# Mutating a minibinder against a Psychrobacter EF-hand domain-containing protein

The binder covers a surface of this Psychrobacter EF-hand domain-containing protein where helices and loops meet, with exposed aromatic rings lying among polar and charged side chains. The binder itself is a helical protein of 91 residues.

Target sequence: MNDDTKKKFTLLLEELINNAQPESRQIEINLELNKLSPDPFWSDYIFWSNKYVGEDGSINYEEFFDKISEYPKSNEYKTKSRILELAQKLIIRDFSKISEVDIVNEINKLSPDISWTNYLFVDKTCLNNDGSIDNEKFLNKIFKESWNENFR

Starting binder sequence: MEKKLTLSEVAKKSMEKLDEAKEEIIKVAEENGGKYSEEASERIQERLKKELKELAEYSGNKIPKYEIDRKVNKMKNFAEDYIKEKYENKQ

All structures and all shifts in binding described here come from computation, and no experiment has checked them. Each design is compared with the parent sequence, meaning the best one up to that point. Mutations are always in the binder.

## K22E and F78Y

Q: What happens when K22E in helix 1 is paired with F78Y in helix 3?

A: The design ranks about level with the parent sequence, which is kept. Both original residues lie against the target's W147. E22 keeps that contact and adds a hydrogen bond to it, while Y78 also reaches the target's E145 and S146, bonding to the E145 backbone. The added bonds bring no net gain, perhaps because water competes for them.

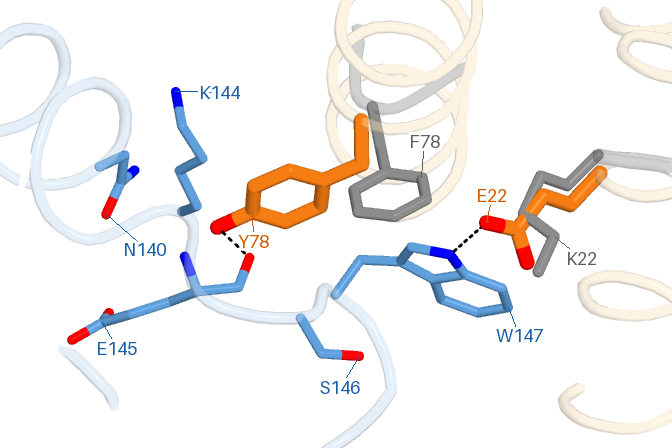
F78Y and K22E near the target's E145, S146 and W147, with old side chains in gray, new ones in orange and target residues in blue. Here and below, any dashes link polar atoms that lie close in one sampled model; the text follows the consensus of the predictions, so the two can differ.

## E67K and R70Q

Q: How does the binder fare with E67K and R70Q in helix 3?

A: Predicted affinity decreases, so neither is kept. E67 hydrogen-bonds to the target's S43 and W48, and R70 bonds to S43 and forms a salt bridge with the target's D44. K67 removes a negative charge near D44 and bonds to N30 and S43, but loses W48. Q70 makes no lasting contact. Either loss could be responsible.

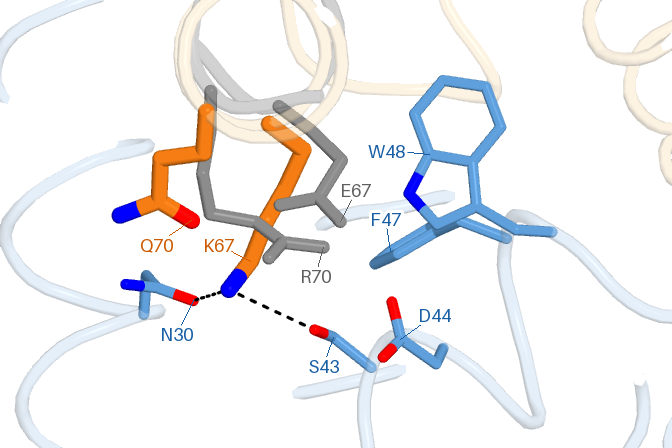
E67K and R70Q beside the target's N30, S43, D44, F47 and W48.

## P64Y and K71W

Q: What do the aromatic side chains of P64Y and K71W do?

A: This design comes out behind in the prediction and is dropped. In the loop before helix 3, P64 rests on the target's L16 and F47, whereas Y64 turns to Q26 and N30. In helix 3, W71 still touches the target's W48 and W147, but gives up the lysine's salt bridge with D44 and its bond to the W147 backbone. New contacts, including a hydrogen bond to D44, apparently do not compensate.

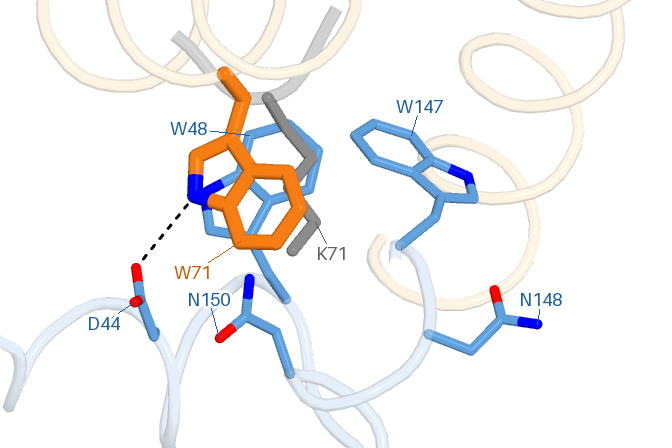
K71W among the target's D44, W48, W147 and N150.

## K62R and R70M

Q: Where do K62R and R70M leave the binder?

A: It ranks worse, and the parent sequence stays. Loop residue 62 trades contact with the target's I17 for a hydrogen bond to the G57 backbone. Uncharged M70 only grazes S43 and cannot pair with D44, and the binder's K74 loses its own salt bridge to D44. Poorer charge pairing is a plausible cause, though K62R may contribute.

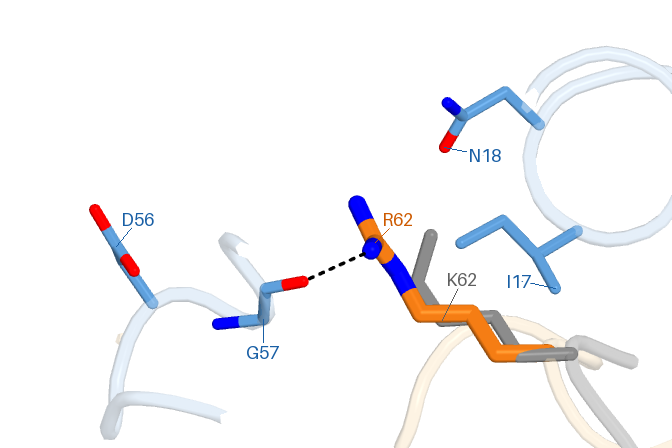
K62R near the target's I17 and G57.

## M15F and K71N

Q: What follows from combining M15F with K71N?

A: The binder is predicted to bind more weakly, and both are discarded. M15 in helix 1 touches the target's W48 and W147. The stiffer F15 keeps W147 but loses W48, while the short N71 keeps only W48. Neither position now spans the tryptophans, which may explain the decline.

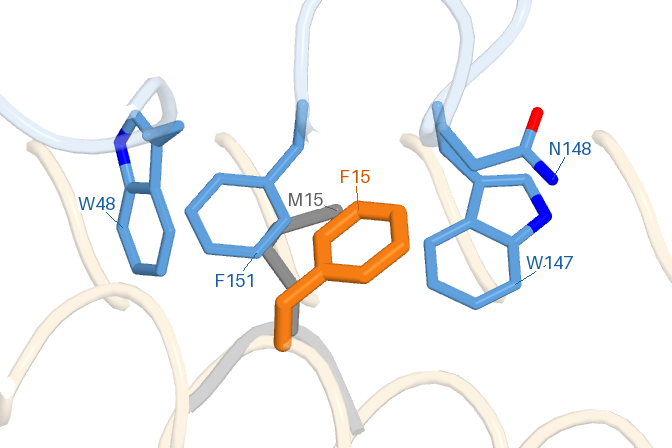
M15F beside the target's W48, W147, N148 and F151.

## D19E and K65R

Q: What is the effect of D19E and K65R, which both preserve charge?

A: The prediction is essentially unchanged, as is the parent sequence. In helix 1, D19 lies against the target's W147, which E19 only brushes. Residue 65 in helix 3 hardly reaches the target's Q26 as either lysine or arginine. Both positions seem peripheral.

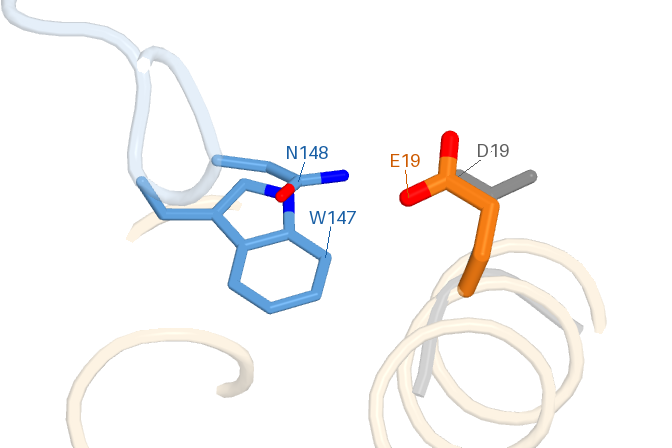
D19E near the target's W147 and N148.

## P64V

Q: What does P64V do on its own?

A: It ranks worse and is not adopted. V64 still meets the target's L16 and picks up Q26, but loses F47, as does the binder's neighboring I63. Proline's rigid ring probably shapes this loop to fit against F47, a contact that tyrosine also lost.

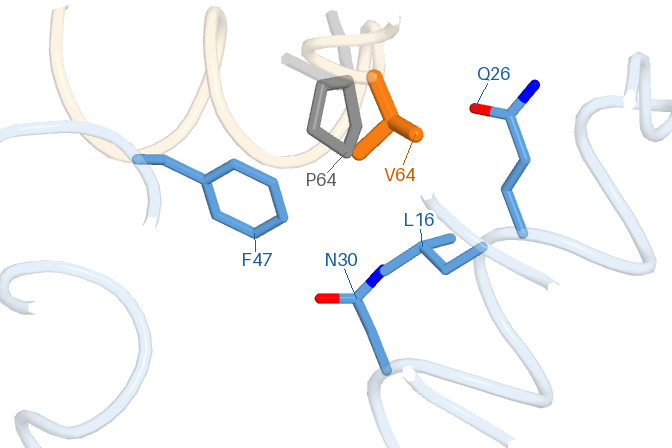
P64V among the target's L16, Q26 and F47.

## E67V

Q: How does the binder respond to a nonpolar residue in E67V?

A: Predicted affinity decreases, so the glutamate stays. V67 still sits on the target's F47 and W48 but cannot hydrogen-bond to S43 or W48. Those bonds appear to be worth more than the cost of placing a negative charge near the target's D44.

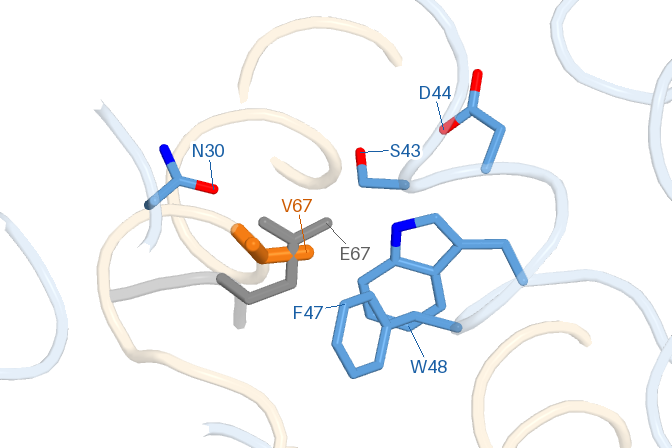
E67V beside the target's S43, D44, F47 and W48.

## E67L and R70F

Q: What comes of making both positions hydrophobic with E67L and R70F?

A: The pair comes out behind in the prediction and is set aside. L67 touches only the target's F47, and F70 finds no stable partner. Their bonds to S43, D44 and W48 are gone, suggesting that hydrophobic bulk is a poor substitute on this polar patch.

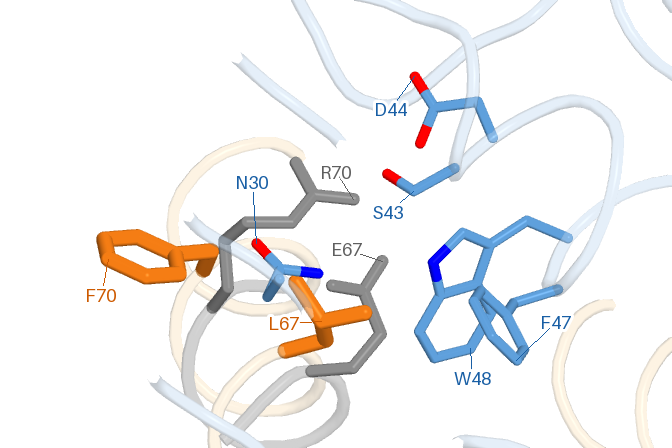
E67L and R70F near the target's S43, D44, F47 and W48.

## N61Q and E67A

Q: How do N61Q and E67A affect the design?

A: It is predicted to bind far more weakly and is discarded. Loop residue 61 loses only a glancing contact with the target's I17. A67 retains just F47, and the binder's unmutated R70 lets go of S43 and D44. E67 may help position R70, although this design cannot separate the mutations.

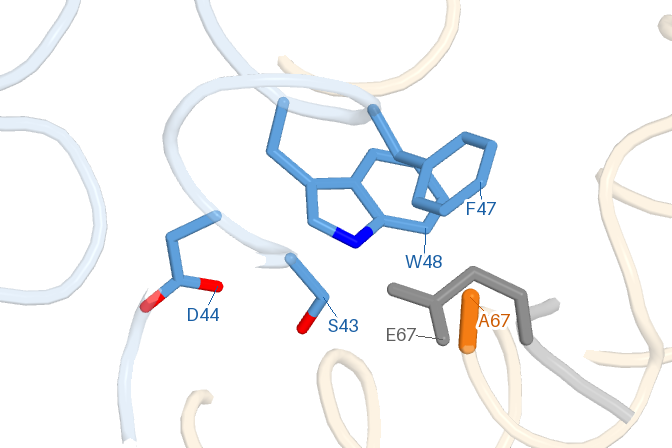
E67A beside the target's S43, D44, F47 and W48.

## L7F

Q: What does L7F change at the start of helix 1?

A: The ranking hardly moves, and leucine is retained. L7 touches the target's V53, while F7 also reaches I46, F47 and G57. Meanwhile the binder's T6 loses packing against D56 and G57, and its A11 leaves W48, so gains and losses may cancel.

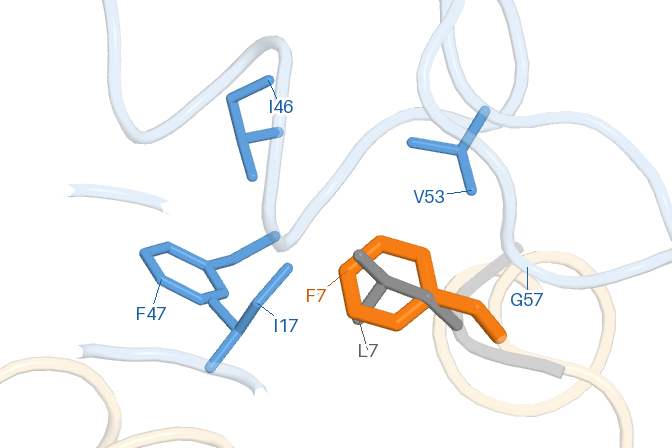
L7F among the target's I46, F47, V53 and G57.

## N77D

Q: What happens when N77D adds a negative charge to helix 3?

A: Predicted affinity increases, and this design becomes the parent sequence. Neither N77 nor D77 makes a persistent contact with the target, so the contacts do not explain the gain.

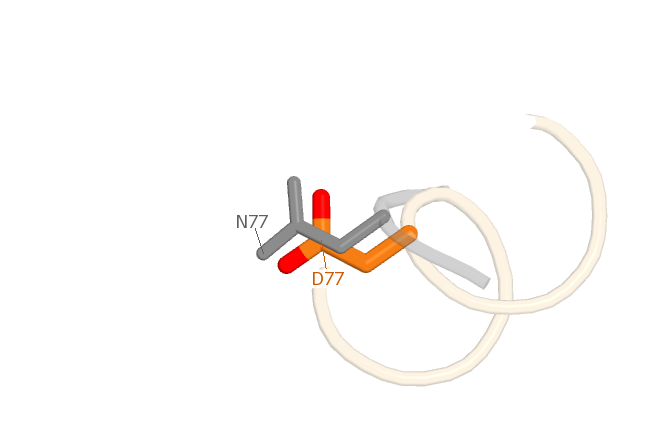
N77D, with no target residue close enough to be drawn.

## R70F

Q: How does R70F fare without a mutation at position 67?

A: It ranks far worse, so arginine remains. F70 forfeits the hydrogen bond to the target's S43 and the salt bridge with D44, and gains nothing steady. The binder's L18 and K71 also lose packing against W147. This isolates position 70 and suggests that its long, positive side chain anchors the interface.

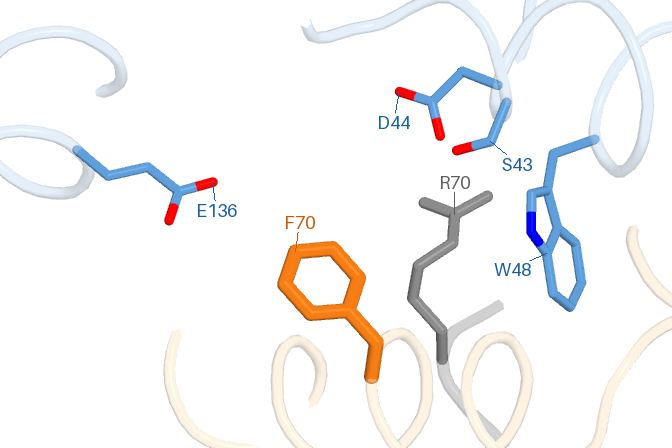
R70F near the target's S43, D44 and E136.

## I68A

Q: What does trimming a helix 3 side chain with I68A do?

A: Predicted affinity stays about the same, and the mutation is not carried forward. Isoleucine and alanine both merely skim the target's W48, so the extra bulk seems to add little.

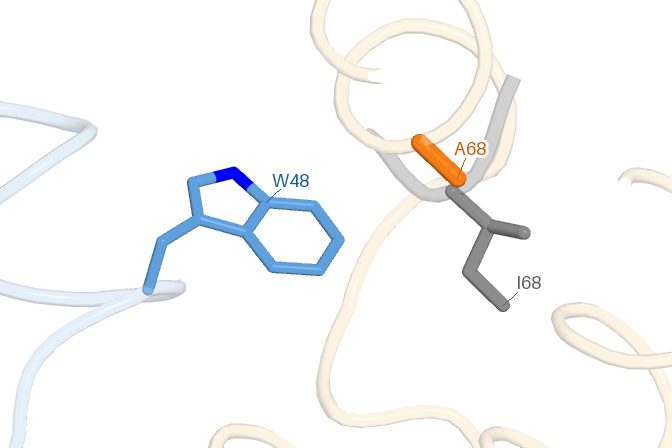
I68A beside the target's W48.

## K71L

Q: What is the result of K71L alone?

A: The binder is predicted to bind more weakly, and lysine is kept. K71 lies along the target's W48 and W147 and pairs with D44, whereas L71 touches only W48. The binder's M15 and L18 also lose W48. Lysine probably suits this spot because it combines a long nonpolar stem with a charged tip.

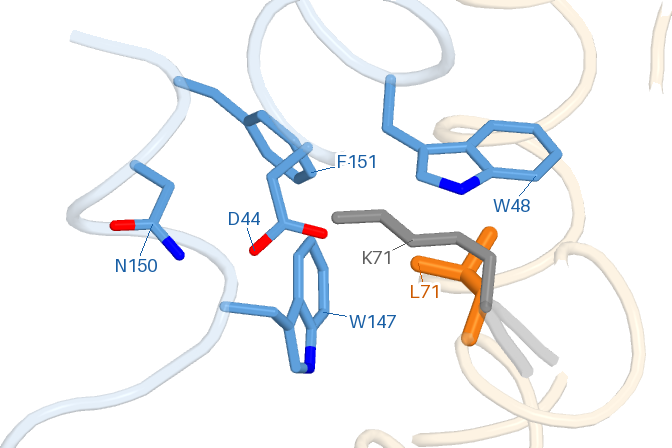
K71L among the target's D44, W48 and W147.

## L7Y

Q: How does L7Y compare with the parent sequence?

A: It comes out behind in the prediction and is dropped. Y7 touches the target's V53 and G57 without reaching I46 or F47 as phenylalanine did. The binder's T6 also loses its hydrogen bond to the E55 backbone. Since phenylalanine was tolerated, the hydroxyl is a likelier problem than the ring.

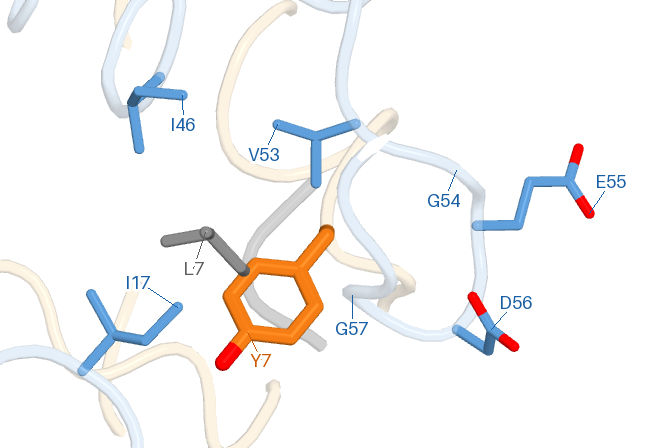
L7Y near the target's V53, E55 and G57.

## T6N and A11Y

Q: What do T6N, just before helix 1, and A11Y, within it, do together?

A: The design ranks better and becomes the parent sequence, with N77D retained. T6 bonds to the target's E55 backbone, and N6 adds a bond to that of D56. Where A11 only grazed the target's F47, Y11 lies against W48, S49 and N50 and hydrogen-bonds to N150. The binder's K12 gains a salt bridge with E55, while K71 loses the one with D44. A fuller fit against the target's loop may explain the gain, but neither mutation can be credited alone.

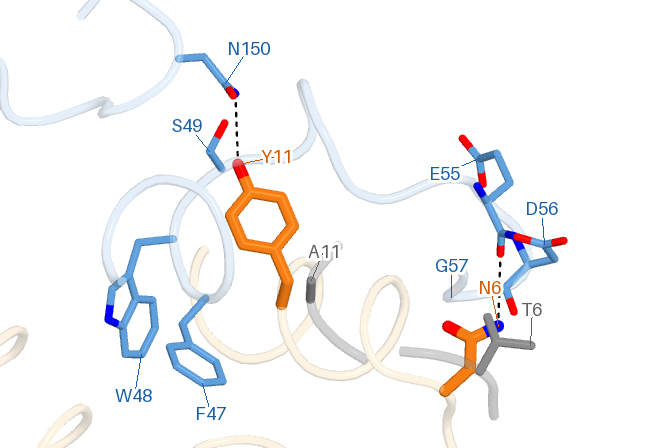
T6N and A11Y near the target's W48, S49, E55, D56 and N150.

## K71Q and M75A

Q: What happens when K71Q and M75A shorten side chains in helix 3?

A: Predicted affinity decreases sharply, and both are rejected. Q71 hydrogen-bonds to the target's D44 and touches W48, but loses both the packing and the backbone bond to W147. A75 still touches W147, with less side chain to offer. A looser hold on that tryptophan is a plausible cause, and the binder's N6 also slips from D56 and G57.

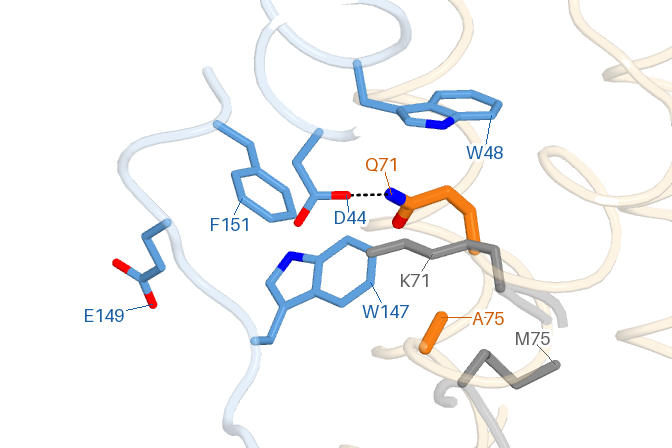
K71Q and M75A beside the target's D44, W48 and W147.

## The final design

The best design carries T6N, A11Y and N77D. It ranks far better than the starting binder, and its interface is predicted with confidence.

Final binder sequence: MEKKLNLSEVYKKSMEKLDEAKEEIIKVAEENGGKYSEEASERIQERLKKELKELAEYSGNKIPKYEIDRKVNKMKDFAEDYIKEKYENKQ

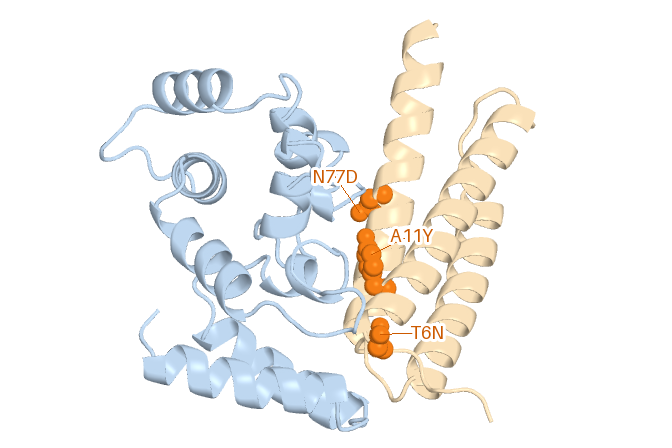
The final complex, with the target in pale blue, the binder in pale orange and the side chains that differ from the start as orange spheres.

## What this target wants from a binder

The predictions favor covering the target's W48 and W147 with long or aromatic side chains, here the binder's Y11, M15, L18, K71, M75 and F78. Position 71 does best as lysine, since every design replacing it falls behind. Against the target's L16 and F47, proline is preferred at binder position 64.

Around the target's S43 and D44, the predictions favor polar partners: glutamate at binder position 67 for hydrogen bonds to S43 and W48, and arginine at 70 for salt bridges with D44 and, in the final model, E136. N6 with Y11 is the preferred combination along the target's loop from W48 to G57, and aspartate is favored at 77 for reasons the contacts do not reveal.

The predictions argue against hydrophobic replacements at binder positions 67, 70 and 71, valine at 64 and tyrosine at 7. Extra contacts alone are a poor guide, especially when they displace existing ones.